Stepwise changes to a nanobody directed at ribonuclease VapC

The target is ribonuclease VapC from Actinomycetota.

Target sequence: MIRYLVDSSLWIPILRGDADVKQRLSMLANAPASFVTCGPVQAELAAGRNERNSRAIDAIVRGLPSLALPSADSFIHAGELFAQARAARTPVRGIMDCLTALIAGAHRDVILIHRDKDFDSLGALHDFGAESWR

Starting nanobody, numbered sequentially along the chain: QVQLQESGGGLVQPGGSLRLSCTASESSFTIYKMGWYRQISGKERELVARIDWLSGDTDYSDSVKGRFTITRDNTKNTVYLQMNSLKRGDTAVYYCNAKGIGESGRENIWGQGTQVTVSS

All structures and binding outcomes described here are computed predictions, and none has been measured.

Trial 1 makes the change D57Y in CDR2, where the aspartate rests against target S132 and hydrogen bonds to it. With D57Y, predicted binding gets better, and the variant becomes the current lead. Y57 still touches S132 and also reaches target R134, adding packing and a hydrogen bond. The larger ring probably helps by offering a flat surface to the arginine.

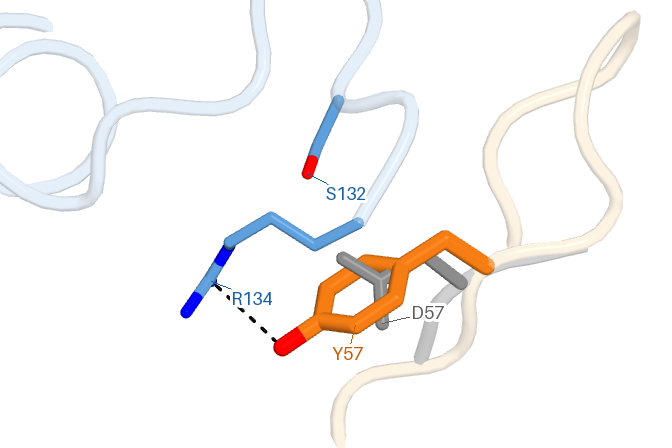
D57Y is shown with target S132 and R134, with the old side chain in gray, the new one in orange and target residues in blue. Here and below, any dashes link polar atoms that lie close in one sampled model; the text goes by what most predictions agree on, which may be fewer bonds.

Trial 2 tests Y32V in CDR1, whose tyrosine lies against target I111, G129 and A130. Following this change, the nanobody is predicted to bind far less tightly than the current lead. No reliable bound arrangement emerges, so new contacts cannot be assigned. With the rest of the binder unchanged, valine may be too short to cover the same patch.

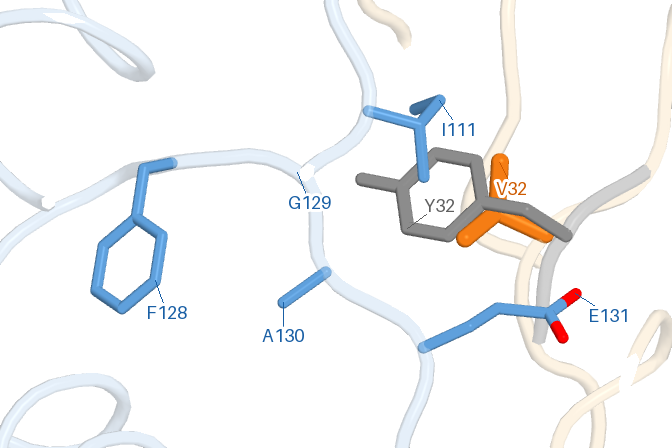
Y32V is overlaid on the earlier pose beside target I111, G129 and A130.

Trial 3 introduces R106Y in CDR3. The arginine forms a salt bridge with target D127, touches F128, and hydrogen bonds to the target backbone at G105, H107, R108 and D127. With tyrosine here, affinity is expected to decrease sharply. The binder shifts, and Y106 lies against target R108, V110, I111, F128 and G129 while bonding to the backbone of H107 and V110. The salt bridge is gone, and binder K33 loses its bond to target A130 and approaches the like charge of target R24. Broader packing apparently cannot replace the arginine's charge and hydrogen bond donors.

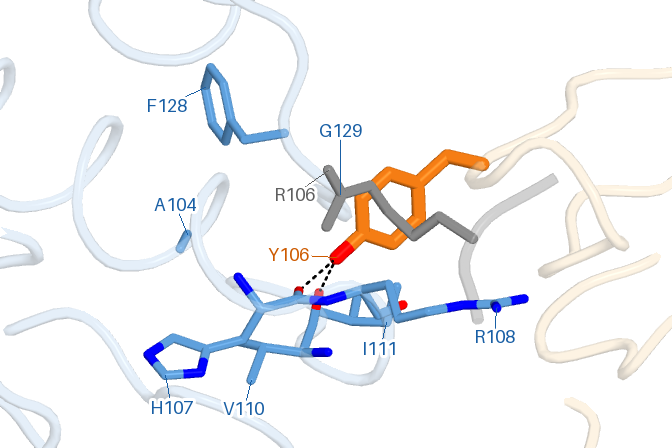
R106Y is shown among target H107, R108, V110, I111 and F128.

Trial 4 combines Y32L/L54F/S55K/R106K. In the current lead, L54 touches target L28 and E131, S55 bonds to target E131 and S132 and touches W133, and Y32 and R106 meet target I111 and D127, respectively. The set amounts to a large downgrade in predicted binding. The complex cannot be modelled with confidence. Lysine keeps the charge at position 106 without arginine's spread of donors, but this is only one of several possible causes.

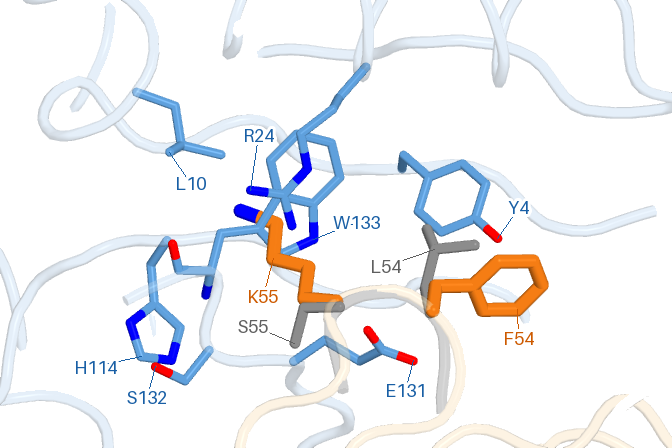
S55K and L54F are overlaid on the earlier pose near target R24, E131, S132 and W133.

Trial 5 applies Y32L/S55T/Y57T/R106Q, replacing residues that contact target I111, W133, R134 and D127, respectively. The computed outcome, with the current lead as the point of comparison, is a large loss. The binder's placement is uncertain. Removing two aromatic rings and the charge facing D127 plausibly weakens several parts of the interface at once.

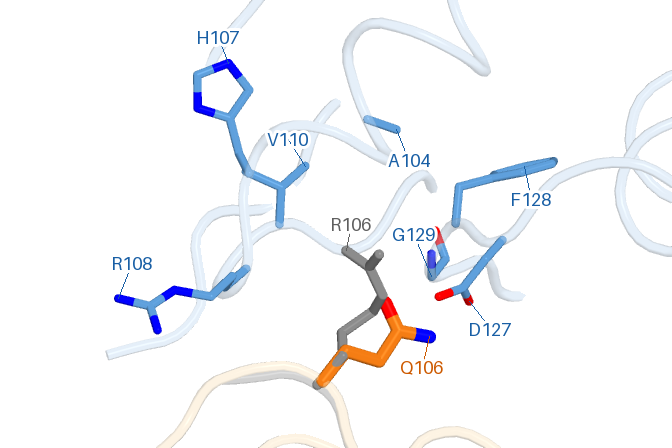
R106Q is overlaid on the earlier pose near target H107, R108, D127 and F128.

Trial 6 tests K33H/I101L/G105T/R106K. K33 bonds to the backbone of target A130, and I101 sits against target I2, D109 and I111. Binder G105 only grazes target R108, while R106 pairs with target D127. Judged against the current lead, these changes confer greatly diminished predicted binding. No dependable complex results. Even conservative replacements alter reach and shape, although the loss cannot be traced to any one of them.

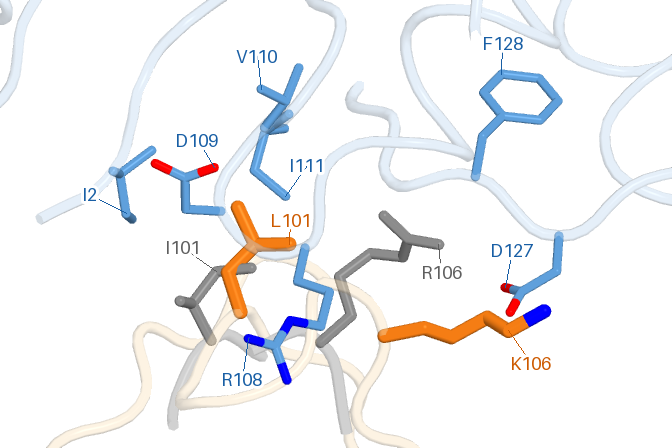
R106K and I101L are overlaid on the earlier pose with target I2, D109, I111 and D127.

Trial 7 makes the single change Y57H, at the ring that touches target S132 and bonds to R134. When it comes to Y57H, predicted binding stays about where it was, and the current lead keeps tyrosine. H57 preserves these contacts and adds a hydrogen bond to the R134 backbone. A smaller ring seems to serve equally well, with no evident benefit from the extra bond.

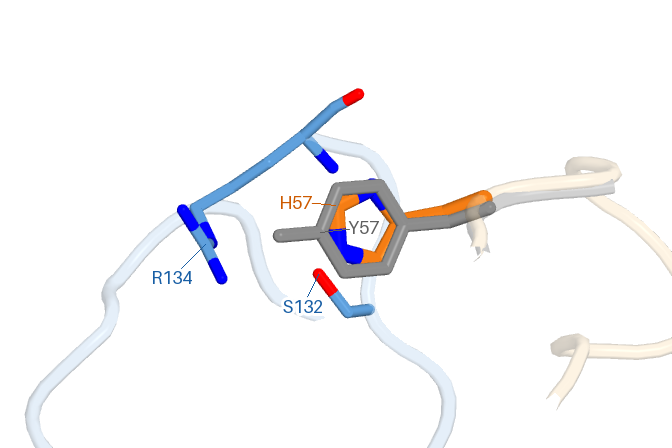
Y57H is shown beside target S132 and R134.

Trial 8 combines Y32R/L54V/S55G/I101V. Y32 and I101 both lean on target I111, while L54 and S55 bond through their backbones to target E131. Following these changes, the nanobody is expected to bind much less tightly than the current lead. Its position on the target is unresolved. A charge beside I111 and three shortened side chains could each disturb the fit.

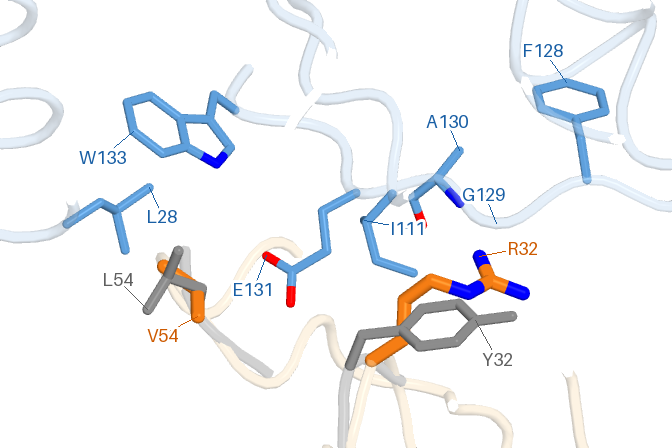
Y32R and L54V are overlaid on the earlier pose near target L28, I111 and E131.

Trial 9 introduces Y32F/S55K/Y57L/R106T, at positions facing target I111, W133, R134 and D127, respectively. With this set, modelled affinity decreases steeply. There is no trustworthy structure from which to read contacts. Threonine cannot form the salt bridge to D127, which is a plausible contributor, but the other changes may also matter.

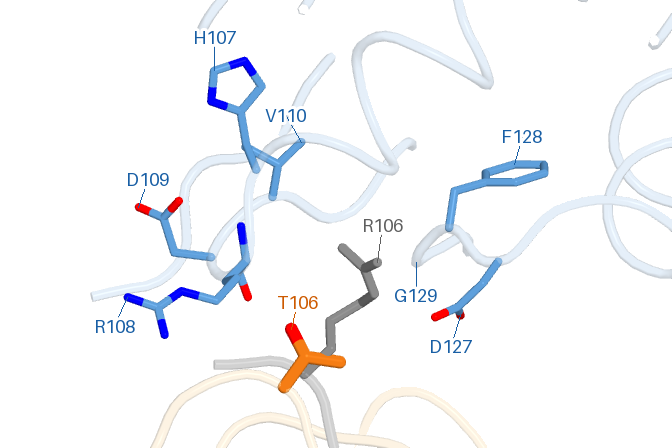
R106T is overlaid on the earlier pose beside target H107, R108, D127 and F128.

Trial 10 applies D52A/Y57H/G105N/R106H. D52 in CDR2 touches target E131 and S132 and bonds to the S132 backbone, while binder Y57, G105 and R106 lie by target R134, R108 and D127, respectively. The combination is best read as a major downgrade to predicted binding. No bound geometry is well supported. Because Y57H alone is about neutral, suspicion falls on the other three changes or their combination.

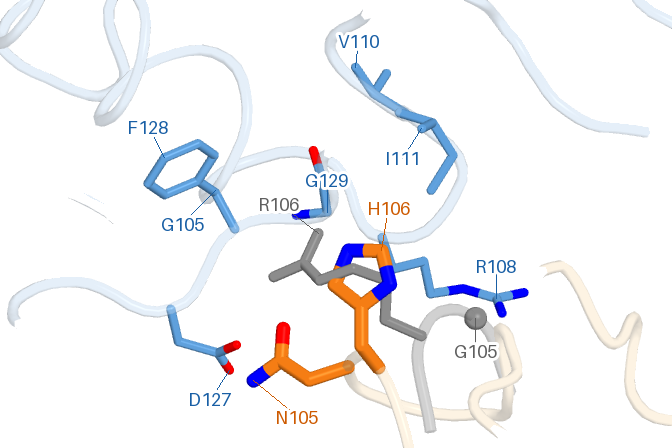
Binder changes R106H and G105N are shown with target G105, R108, D127 and F128.

Trial 11 tests L54R alone. The leucine rests against target L28 and E131 and bonds to E131 through its backbone. The predicted outcome relative to the current lead is a heavy loss. The variant cannot be placed reliably, even though E131 offers an opposite charge nearby. The surface around L28 may suit a hydrophobic side chain better than a charged one.

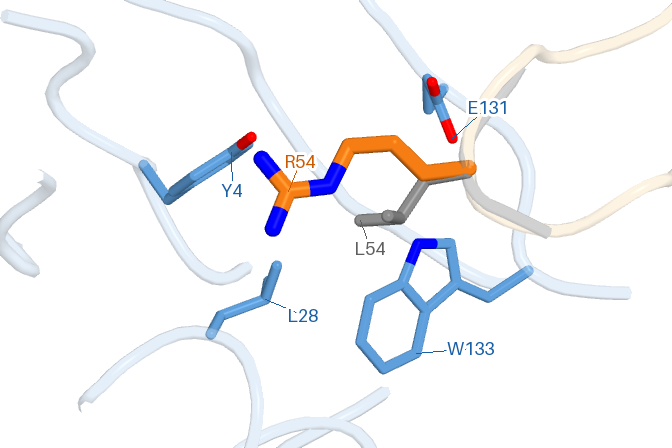
L54R is overlaid on the earlier pose near target Y4, L28, E131 and W133.

Trial 12 makes the change Y32A, at the residue covering target I111, G129 and A130. Judged against the current lead, it confers much weaker computed binding. The model settles on no convincing complex. As with valine, shrinking this side chain on its own probably removes packing that this arrangement depends on.

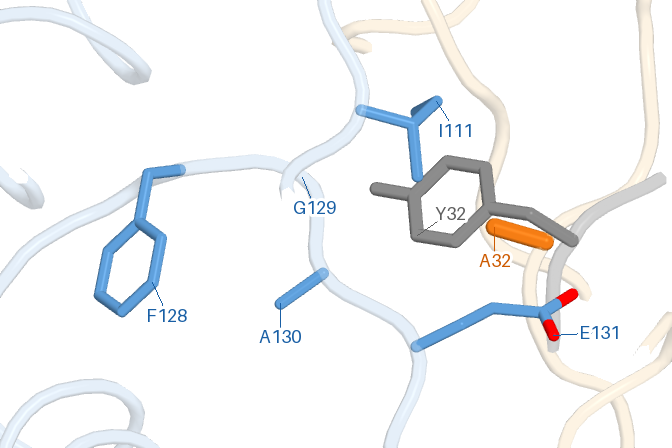
Y32A is overlaid on the earlier pose beside target I111, G129 and A130.

Trial 13 combines Y32I/D52T/G105S/R106K, replacing binder residues next to target I111, S132, R108 and D127, respectively. For this combination, predicted binding gets far worse. The structure is too uncertain to supply contacts. The result is consistent with the sensitivity of positions 32 and 106 to single changes, though it isolates neither.

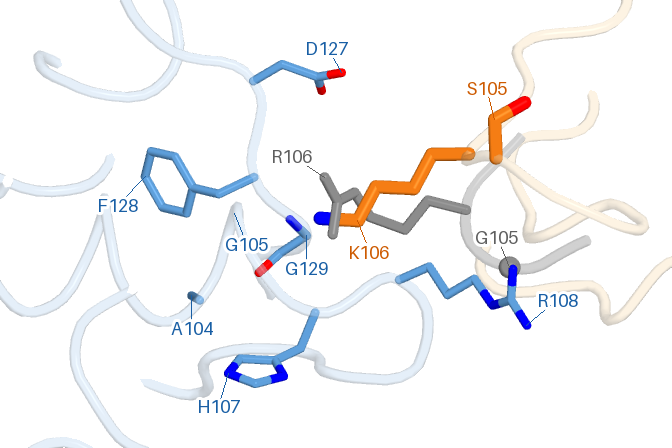
Binder changes R106K and G105S are shown near target H107, R108, D127 and F128.

Trial 14 combines Y32V/D52G/L54W/S104D. Y32 covers target I111, G129 and A130, D52 meets target E131 and S132, L54 touches target L28 and E131, and S104 brushes target R108. Following these changes, the nanobody is predicted to bind more tightly, and all four join D57Y in the current lead. V32 contacts target I2 and I111, G52 only skims E131, W54 lies along the target loop of N30, A31 and P32, and the D104 backbone bonds to R108.

The neighboring CDR2 contacts also rearrange. Binder W53 and S55 give up their backbone bonds to target E131, and S55 loses its bond to target S132. S55 instead bonds to target R24 through its backbone and to E131 through its side chain, while Y57 gains a bond to the backbone of target W133. Glycine may give the loop room to resettle as tryptophan finds a new surface, which could explain why Y32V, so costly alone, is tolerated here. No single change can be credited.

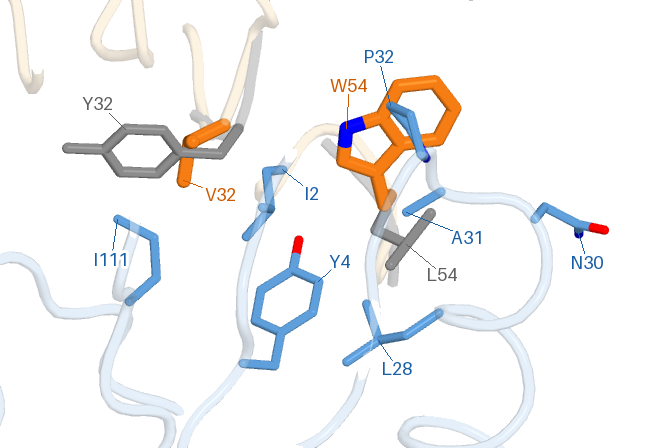
L54W and Y32V are shown with target I2, N30, A31, P32 and I111, with the old binder overlaid on the new pose.

Trial 15 tests G52H, where the glycine makes only slight contact with target E131. With histidine in its place, affinity is expected to decrease greatly. H52 presses against E131, but binder Y57 loses its packing and backbone bond with target R134, and binder I101 parts from target I2. The added bulk probably pushes other parts of the interface out of position.

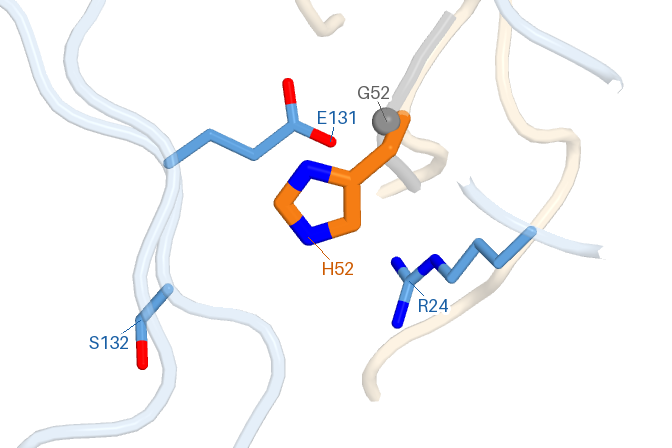
G52H is shown with target R24, E131 and S132.

Trial 16 makes the change G52D, restoring the starting residue at the edge of target E131. This reversion is a large downgrade to modelled binding. D52 forms a salt bridge with target R24 but also sits against the negative charge of E131. Binder S55 trades its backbone bond to R24 for a side-chain bond, and loses its bond to E131 and its contact with target W133. Crowding, perhaps compounded by repulsion, appears to outweigh the salt bridge.

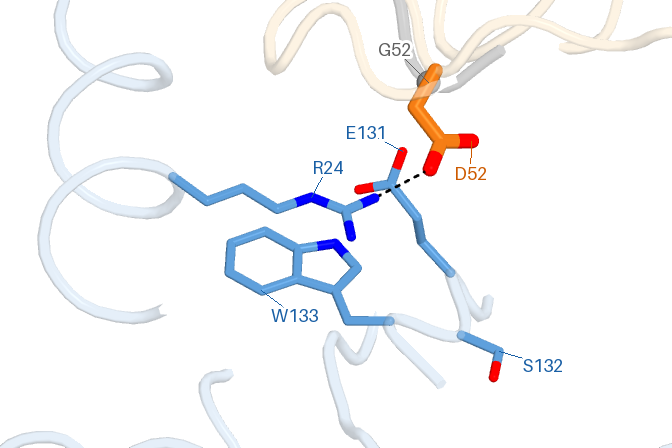
G52D is shown among target R24, E131, S132 and W133.

Trial 17 introduces Y57F. In the current lead, the tyrosine lies against target R24, W133 and R134 and bonds to the backbone of the latter two. The predicted outcome is a gain, and F57 is carried forward. Phenylalanine gives up those hydrogen bonds, keeps the packing and also touches target S132. The site seems to reward the fit of the ring more than its polar bonds, and losing the hydroxyl may let it sit more snugly.

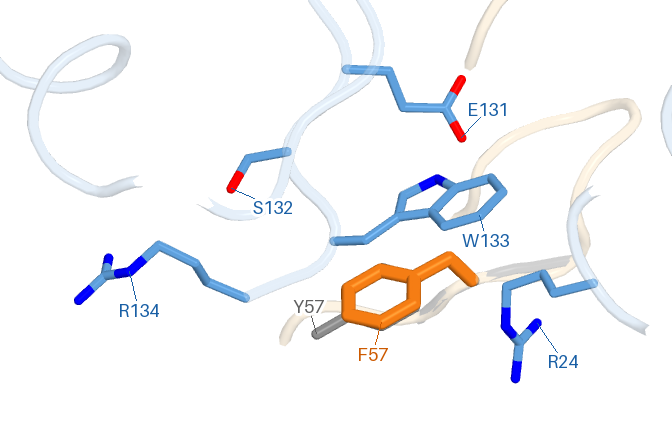
Y57F is shown with target R24, S132, W133 and R134.

Trial 18 tests G52S, at the glycine that lightly touches target E131. Judged against the current lead, serine confers greatly diminished predicted binding. S52 contacts E131 and hydrogen bonds to it, and binder D104 regains a backbone bond to target R108, so the contacts do not explain the loss. Since histidine and aspartate also fare badly, the rearranged loop may need the small size or backbone freedom of glycine.

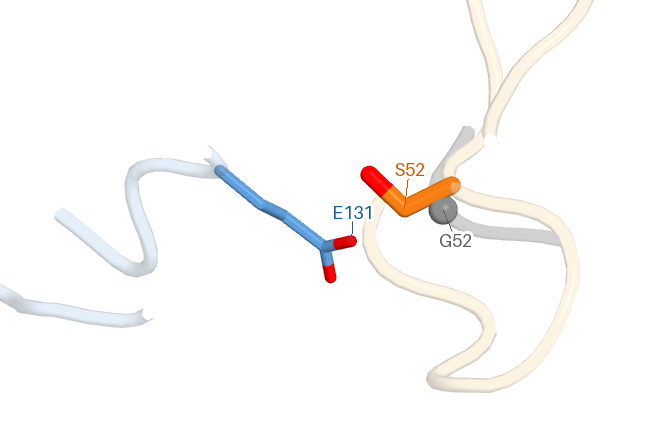
G52S is shown beside target E131.

The best design overall comes from trial 17 and carries Y32V/D52G/L54W/D57F/S104D relative to the start. It is predicted to bind far better than the starting nanobody, and its interface is modelled with confidence.

Final sequence: QVQLQESGGGLVQPGGSLRLSCTASESSFTIVKMGWYRQISGKERELVARIGWWSGFTDYSDSVKGRFTITRDNTKNTVYLQMNSLKRGDTAVYYCNAKGIGEDGRENIWGQGTQVTVSS

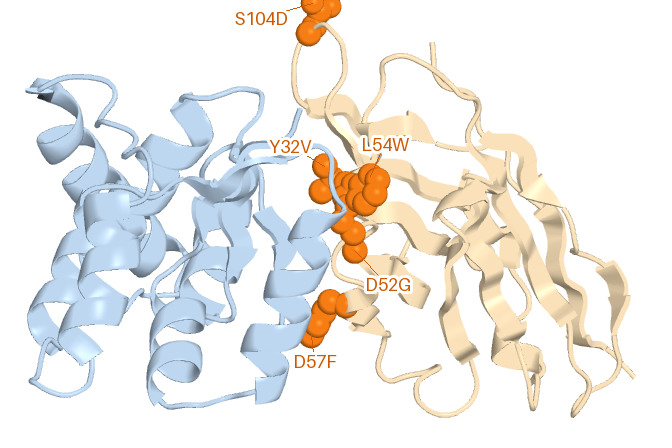
The whole final complex is shown with the target in pale blue, the binder in pale orange and side chains that differ from the start as orange spheres.

The predictions favor a binder that combines aromatic packing from CDR2 with a charged anchor in CDR3. Position 57 does best with a ring, phenylalanine in the final arrangement, against target R24, S132, W133 and R134. Tryptophan at 54 covers target N30, A31 and P32, alongside glycine at 52, while binder S55 and G56 bond through their backbones to target R24. Position 106 favors arginine, which pairs with target D127, bonds to the H107 backbone and rests on F128 and G129. Every variant replacing it is predicted to bind far worse, although only tyrosine is tested alone. Binder T30 and V32 cover the hydrophobic surface formed by target I2, P32 and I111, with binder K33 bonding to the backbone of target A130 and binder I101 touching target D109.

The predictions argue against replacing R106, placing arginine at 54, or adding a side chain at 52 once CDR2 has rearranged. They also disfavor shrinking Y32 in isolation, since valine there succeeds only in the company of D52G/L54W/S104D. An extra hydrogen bond or salt bridge does not by itself improve predicted binding to this target, and it appears to matter less than preserving the fit of the surrounding loops.